# Antibody replacements against an anti-sigma factor antagonist

The target was the anti-sigma factor antagonist from an Aeromonadales bacterium.

Target sequence: MGISVNISGDKKTATIKVNGRFDFSLHNEFRKSYKDVDMTSGQYLVDLSGTDYLDSSALGMLLLLKEQADSQSCSVKLTGFTDEIKEILVIASFDKIFTLG

Starting antibody Fv, numbered sequentially along each chain: VH: EVQLQESGPSLVKPSQTLSLTCSVTGDLLTLLQLSWIRKFPGNKLEYMGYIDFRGETYYHPSLKSRISITRDTSKNQHYLQLSSVTTEDTATYYCANIDFDYWGEGTLVTVSA VL: DIVLTQSPATLSVTPGDSVSLSCRASQSVDDNLHWYQQKSHESPRLLIKYAKTLQSGIPSRFSGSGSGTDFTLSINSVETEDFGMYFCQQMYNQLVTFGGGTKLEIK

All structures and binding outcomes here were predicted by computation, and none was measured.

## Leucine in place of heavy Phe53

Leucine in place of heavy Phe53 compromised predicted affinity. In the starting design, this CDR-H2 ring lay against target Asp55, Ser56, Leu59 and Ile88, whereas the leucine variant could not be placed reliably. A smaller, branched side chain may have covered that patch less well.

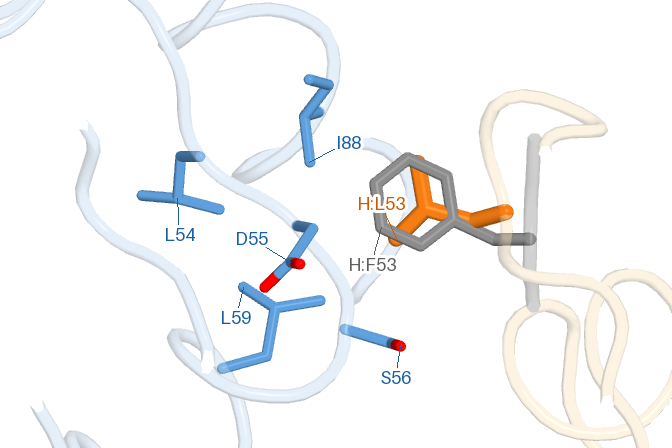
Leucine in place of heavy Phe53 near target Asp55, Ser56, Leu59 and Ile88, with the old side chain gray, the new one orange and target residues blue. Dashes in these pictures mark polar contacts in a single prediction; the text counts only contacts that most of the models share.

## Valine in place of light Tyr92

Of the working design and the variant with valine in place of light Tyr92, the better predicted binder was the working design, by far. The CDR-L3 tyrosine had rested on target Asn28, and valine left the binding geometry uncertain. It was perhaps too short to fill the ring's space.

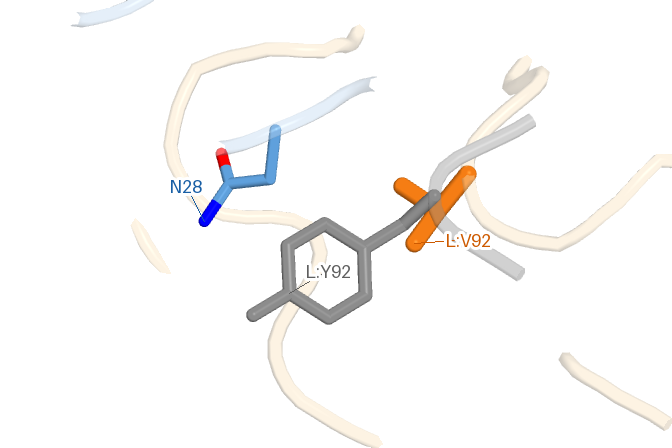
Valine in place of light Tyr92, beside target Asn28.

## Tyrosine in place of heavy Phe53

Tyrosine in place of heavy Phe53 seemed highly unfavorable to modelled binding. No dependable arrangement of the complex emerged. Tyrosine adds only a hydroxyl, which may have been hard to accommodate near target Leu59 and Ile88. Together with the leucine result, this suggested a site suited to a plain aromatic ring.

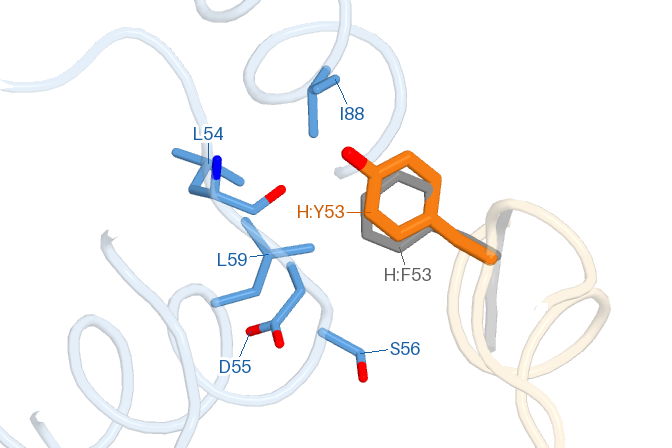
Tyrosine in place of heavy Phe53, overlaid on the earlier design's pose, with target Asp55, Ser56, Leu59 and Ile88.

## Aspartate in place of light Asn93

With aspartate in place of light Asn93, predicted binding rose, and the replacement entered the working design. Both CDR-L3 residues only grazed target Phe24, so the contacts did not explain the gain.

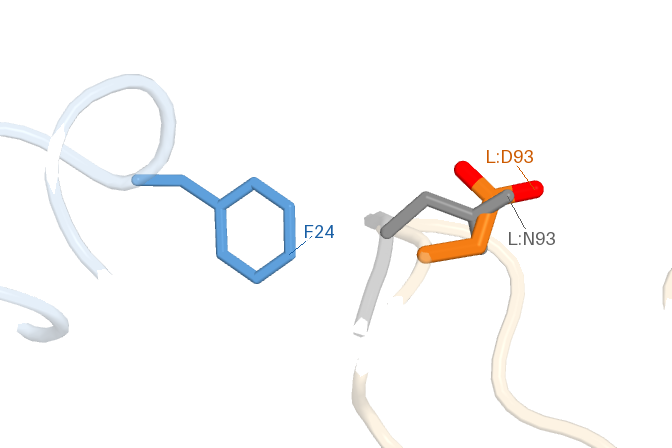
Aspartate in place of light Asn93, beside target Phe24.

## Aspartate in place of light Met91

If aspartate were put in place of light Met91, the prediction ran, binding would probably be compromised. Either side chain at this CDR-L3 position merely brushed target Phe24 and His27. With contacts unchanged, one possible cause was the cost of putting a charge where a hydrophobic group had been.

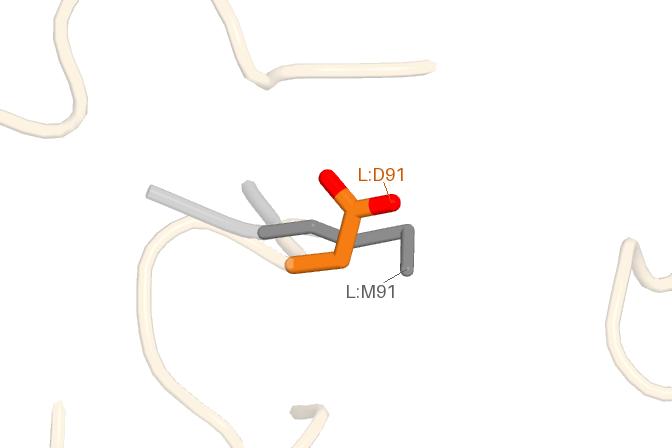
Aspartate in place of light Met91, with no target residue near enough to draw.

## Phenylalanine in place of light Asp93

What happened to computed binding with phenylalanine in place of light Asp93 was that it went down. Aspartate had made glancing contact with target Phe24, while the variant had no trustworthy pose. The position apparently preferred a small polar residue despite its aromatic neighbor, and aspartate stayed.

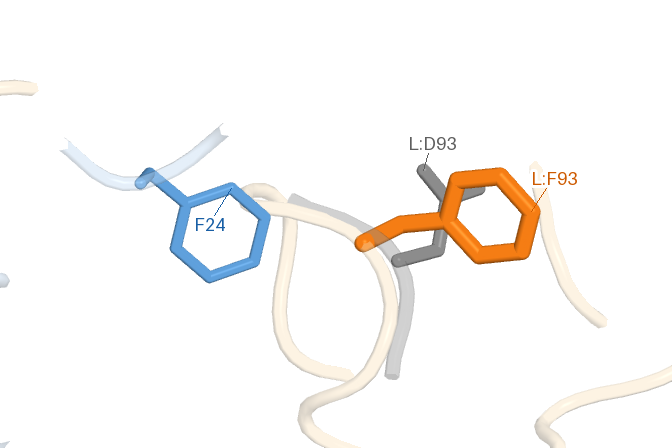
Phenylalanine in place of light Asp93, beside target Phe24.

## Tyrosine in place of light Thr53

Tyrosine in place of light Thr53 left predicted affinity about the same. This CDR-L2 position traded a faint contact with target Glu67 for an equally faint one with target Arg31, as might be expected at the rim of an interface. Threonine was kept.

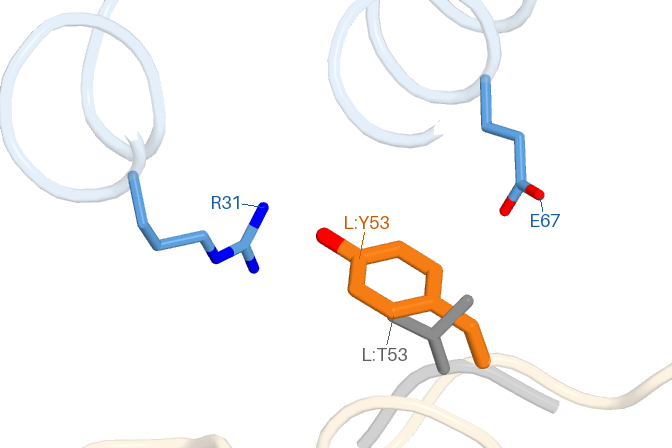
Tyrosine in place of light Thr53, with target Arg31 and Glu67.

## Aspartate in place of heavy Glu56

Between the working design and the variant with aspartate in place of heavy Glu56, neither was clearly the better predicted binder. Both CDR-H2 acids scarcely reached target Tyr53, so shortening the side chain while preserving its charge probably changed little. Glutamate remained.

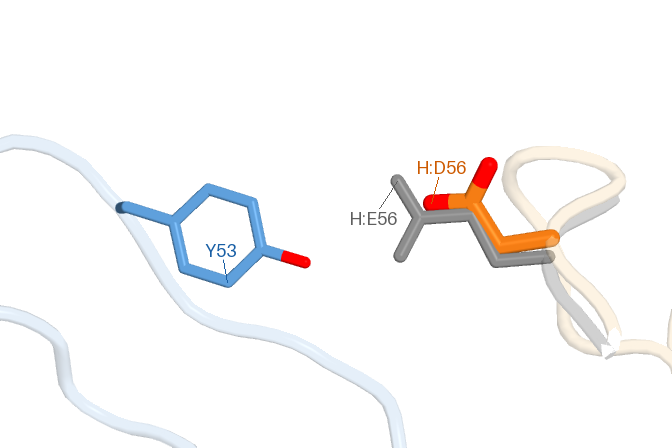
Aspartate in place of heavy Glu56, beside target Tyr53.

## Asparagine in place of heavy Leu29

Asparagine in place of heavy Leu29 appeared strongly unfavorable to computed binding. The CDR-H1 leucine had nestled against target Leu59 and Ala92, and the variant found no convincing fit. A small polar amide was plausibly a poor match for this hydrophobic surface.

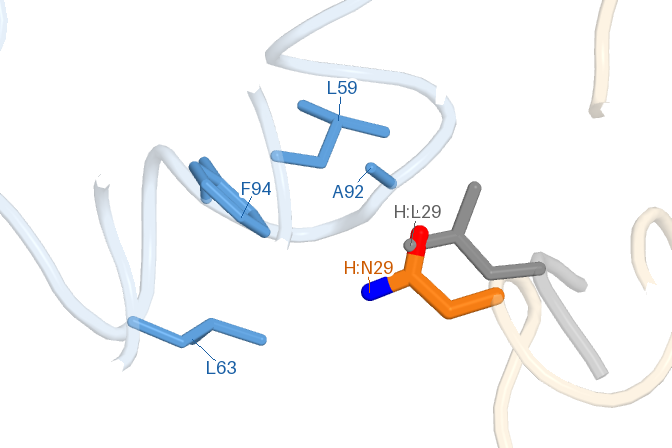
Asparagine in place of heavy Leu29, with target Leu59, Leu63, Ala92 and Phe94.

## Histidine in place of heavy Leu29

With histidine in place of heavy Leu29, modelled binding rose, and this became the working design. Packing moved from target Leu59 and Ala92 to target Leu63 and Phe94, while heavy Leu28 lost its contact with target Ile91. Histidine is polar like asparagine, but its flat aromatic ring may have offered packing that the amide could not.

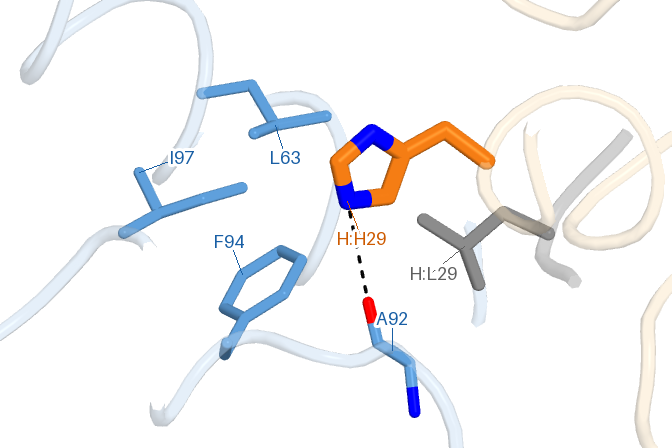
Histidine in place of heavy Leu29, with the old binder overlaid on the new pose, near target Leu63, Ala92, Phe94 and Ile97.

## Aspartate in place of light Met91, alongside heavy His29

Were aspartate put in place of light Met91 in this newer working design, binding would be expected to suffer severely. Methionine still only skimmed target Phe24 and His27, but this time the variant's placement was unresolved. Losses in both backgrounds hinted that methionine supported the antibody's own loop structure.

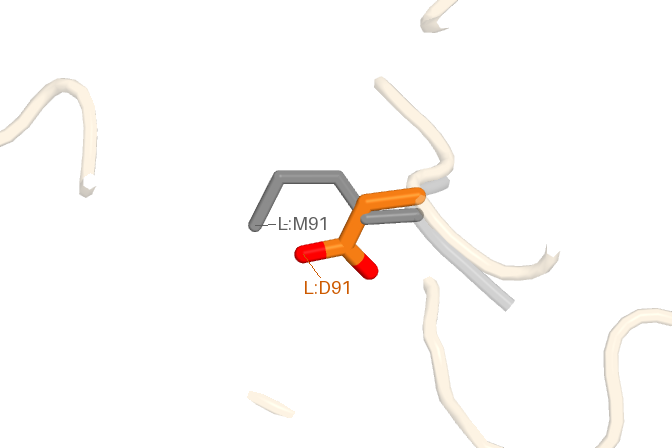
Aspartate in place of light Met91, with no target residue within drawing range.

## Arginine in place of heavy Gln33

What predicted binding did with arginine in place of heavy Gln33 was go up sharply, and the replacement was carried forward. The CDR-H1 glutamine had hydrogen-bonded to target Ser56. Arginine, longer and richer in donors, bonded to both target Ser56 and Ser57.

Elsewhere, heavy Asp52 gained a hydrogen bond to target Ser56 and no longer sat close to the like charge of target Asp55. Heavy Phe53 exchanged contact with target Asp55 for target Ile91, and light Asp30 gained a hydrogen bond to target Asn28, although heavy Arg54 stopped packing against target Tyr53. The benefit probably came from this wider adjustment as well as arginine's own bonds.

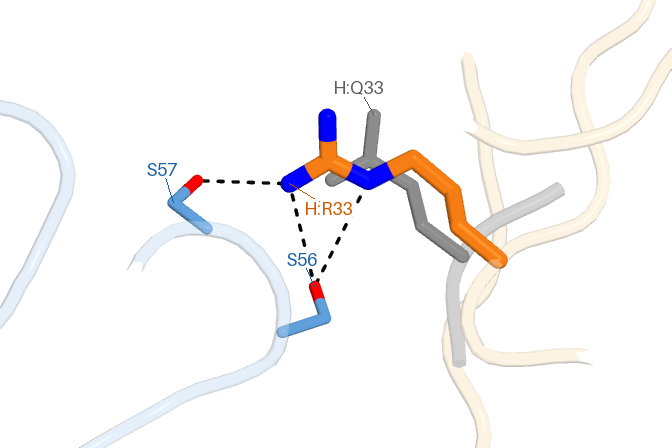
Arginine in place of heavy Gln33, with target Ser56 and Ser57.

## Lysine in place of light Tyr92

Lysine in place of light Tyr92 greatly compromised predicted affinity. By now the tyrosine lay against target His27 and made a backbone hydrogen bond to it. Lysine leaned on target Asn28 instead, and the salt bridge between light Asp30 and target Lys32 disappeared. As with valine, losing the broad ring seemed the likely cause.

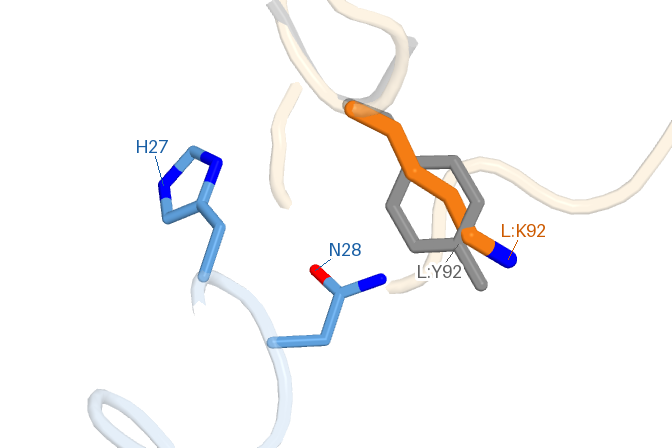
Lysine in place of light Tyr92, with target His27 and Asn28.

## Leucine in place of heavy His29

Of the working design and the variant with leucine in place of heavy His29, the working design was much the better modelled binder. Histidine at this stage only lightly touched target Ile91, Ala92 and Ser93. Leucine packed against target Ser93, and heavy Phe100 gained contact with target Leu63.

However, heavy Arg33 traded its hydrogen bond to target Ser56 for simple packing, light Asp30 lost its bond to target Asn28, and light Asp31 lost its packing against target Arg31. Histidine's value may therefore have lain in how it seated the whole antibody.

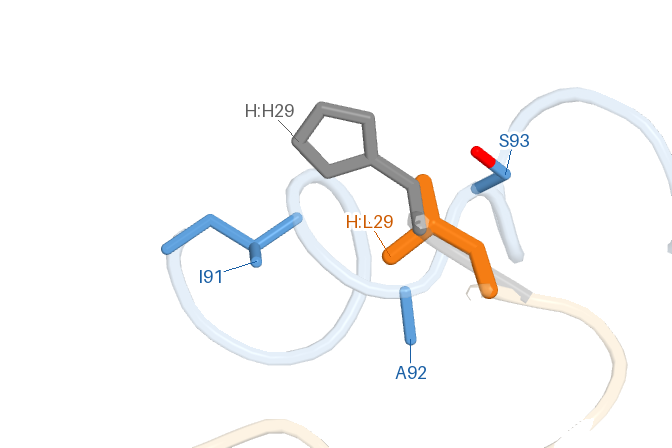
Leucine in place of heavy His29, with target Ile91, Ala92 and Ser93.

## Isoleucine in place of heavy Asp99

Isoleucine in place of heavy Asp99 seemed unfavorable to predicted binding and was not kept. The CDR-H3 aspartate had sat near target Glu67, a potential repulsion. Isoleucine removed that charge but made no lasting target contact. The hydrogen bond from light Asp30 to target Asn28 vanished, as did the packing of light Asp31 on target Arg31 and of light Tyr92 on target His27. These losses presumably outweighed any electrostatic relief.

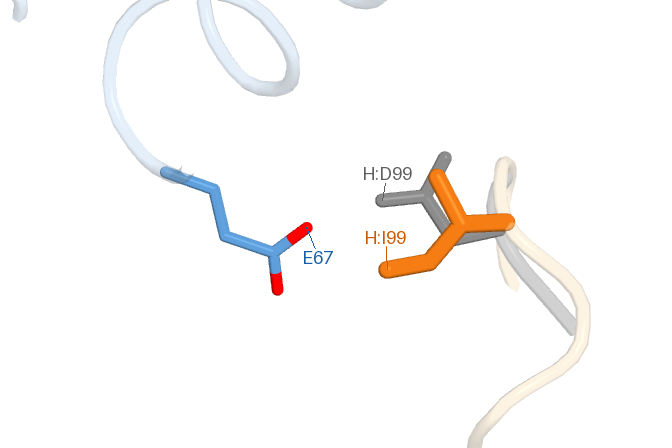
Isoleucine in place of heavy Asp99, beside target Glu67.

## The final design and what the predictions favored

The best design combined histidine in place of heavy Leu29, arginine in place of heavy Gln33 and aspartate in place of light Asn93. It was predicted to bind far better than the start, with a confidently modelled interface.

Final sequence: VH: EVQLQESGPSLVKPSQTLSLTCSVTGDLHTLLRLSWIRKFPGNKLEYMGYIDFRGETYYHPSLKSRISITRDTSKNQHYLQLSSVTTEDTATYYCANIDFDYWGEGTLVTVSA VL: DIVLTQSPATLSVTPGDSVSLSCRASQSVDDNLHWYQQKSHESPRLLIKYAKTLQSGIPSRFSGSGSGTDFTLSINSVETEDFGMYFCQQMYDQLVTFGGGTKLEIK

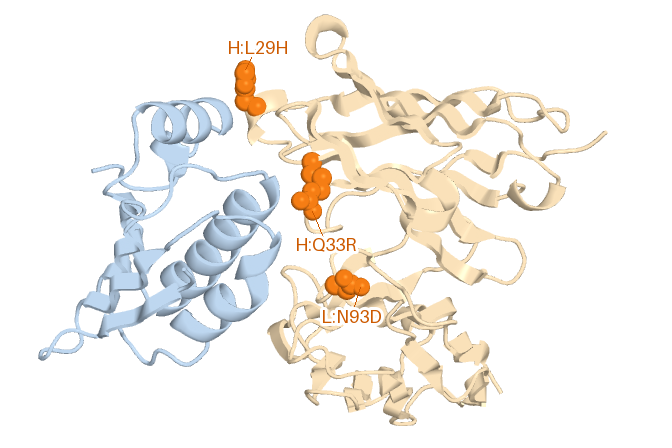
The final complex, with the target pale blue, the binder pale orange and side chains that differ from the start as orange spheres.

On the heavy chain, the predictions favored nonpolar cover for target Leu59, Leu63, Ile88, Ile91 and Phe94, supplied by heavy Leu32 and the unsubstituted ring of heavy Phe53. Beside that patch, they favored hydrogen bonds from heavy Arg33 to target Ser56 and Ser57, with heavy Asp52 also bonding to the former. Histidine was the preferred residue tried at heavy position 29, despite its slight final contacts.

On the light chain, the favored design retained complementary charges, pairing light Asp30, Asp31 and Lys49 with target Lys32, Arg31 and Glu67, respectively. Light Tyr50 covered target Arg31 and Leu64, and light Gln94 met target Phe24, though none of these five light positions was varied. Among those that were, the predictions favored a tyrosine ring at light position 92 and a small acid at 93.

The predictions argued against leucine or tyrosine at heavy position 53, asparagine or a return to leucine at heavy 29, aspartate at light 91, valine or lysine at light 92, and phenylalanine at light 93. They also favored keeping heavy Asp99 over isoleucine, since removing an apparent charge clash came with lost contacts elsewhere.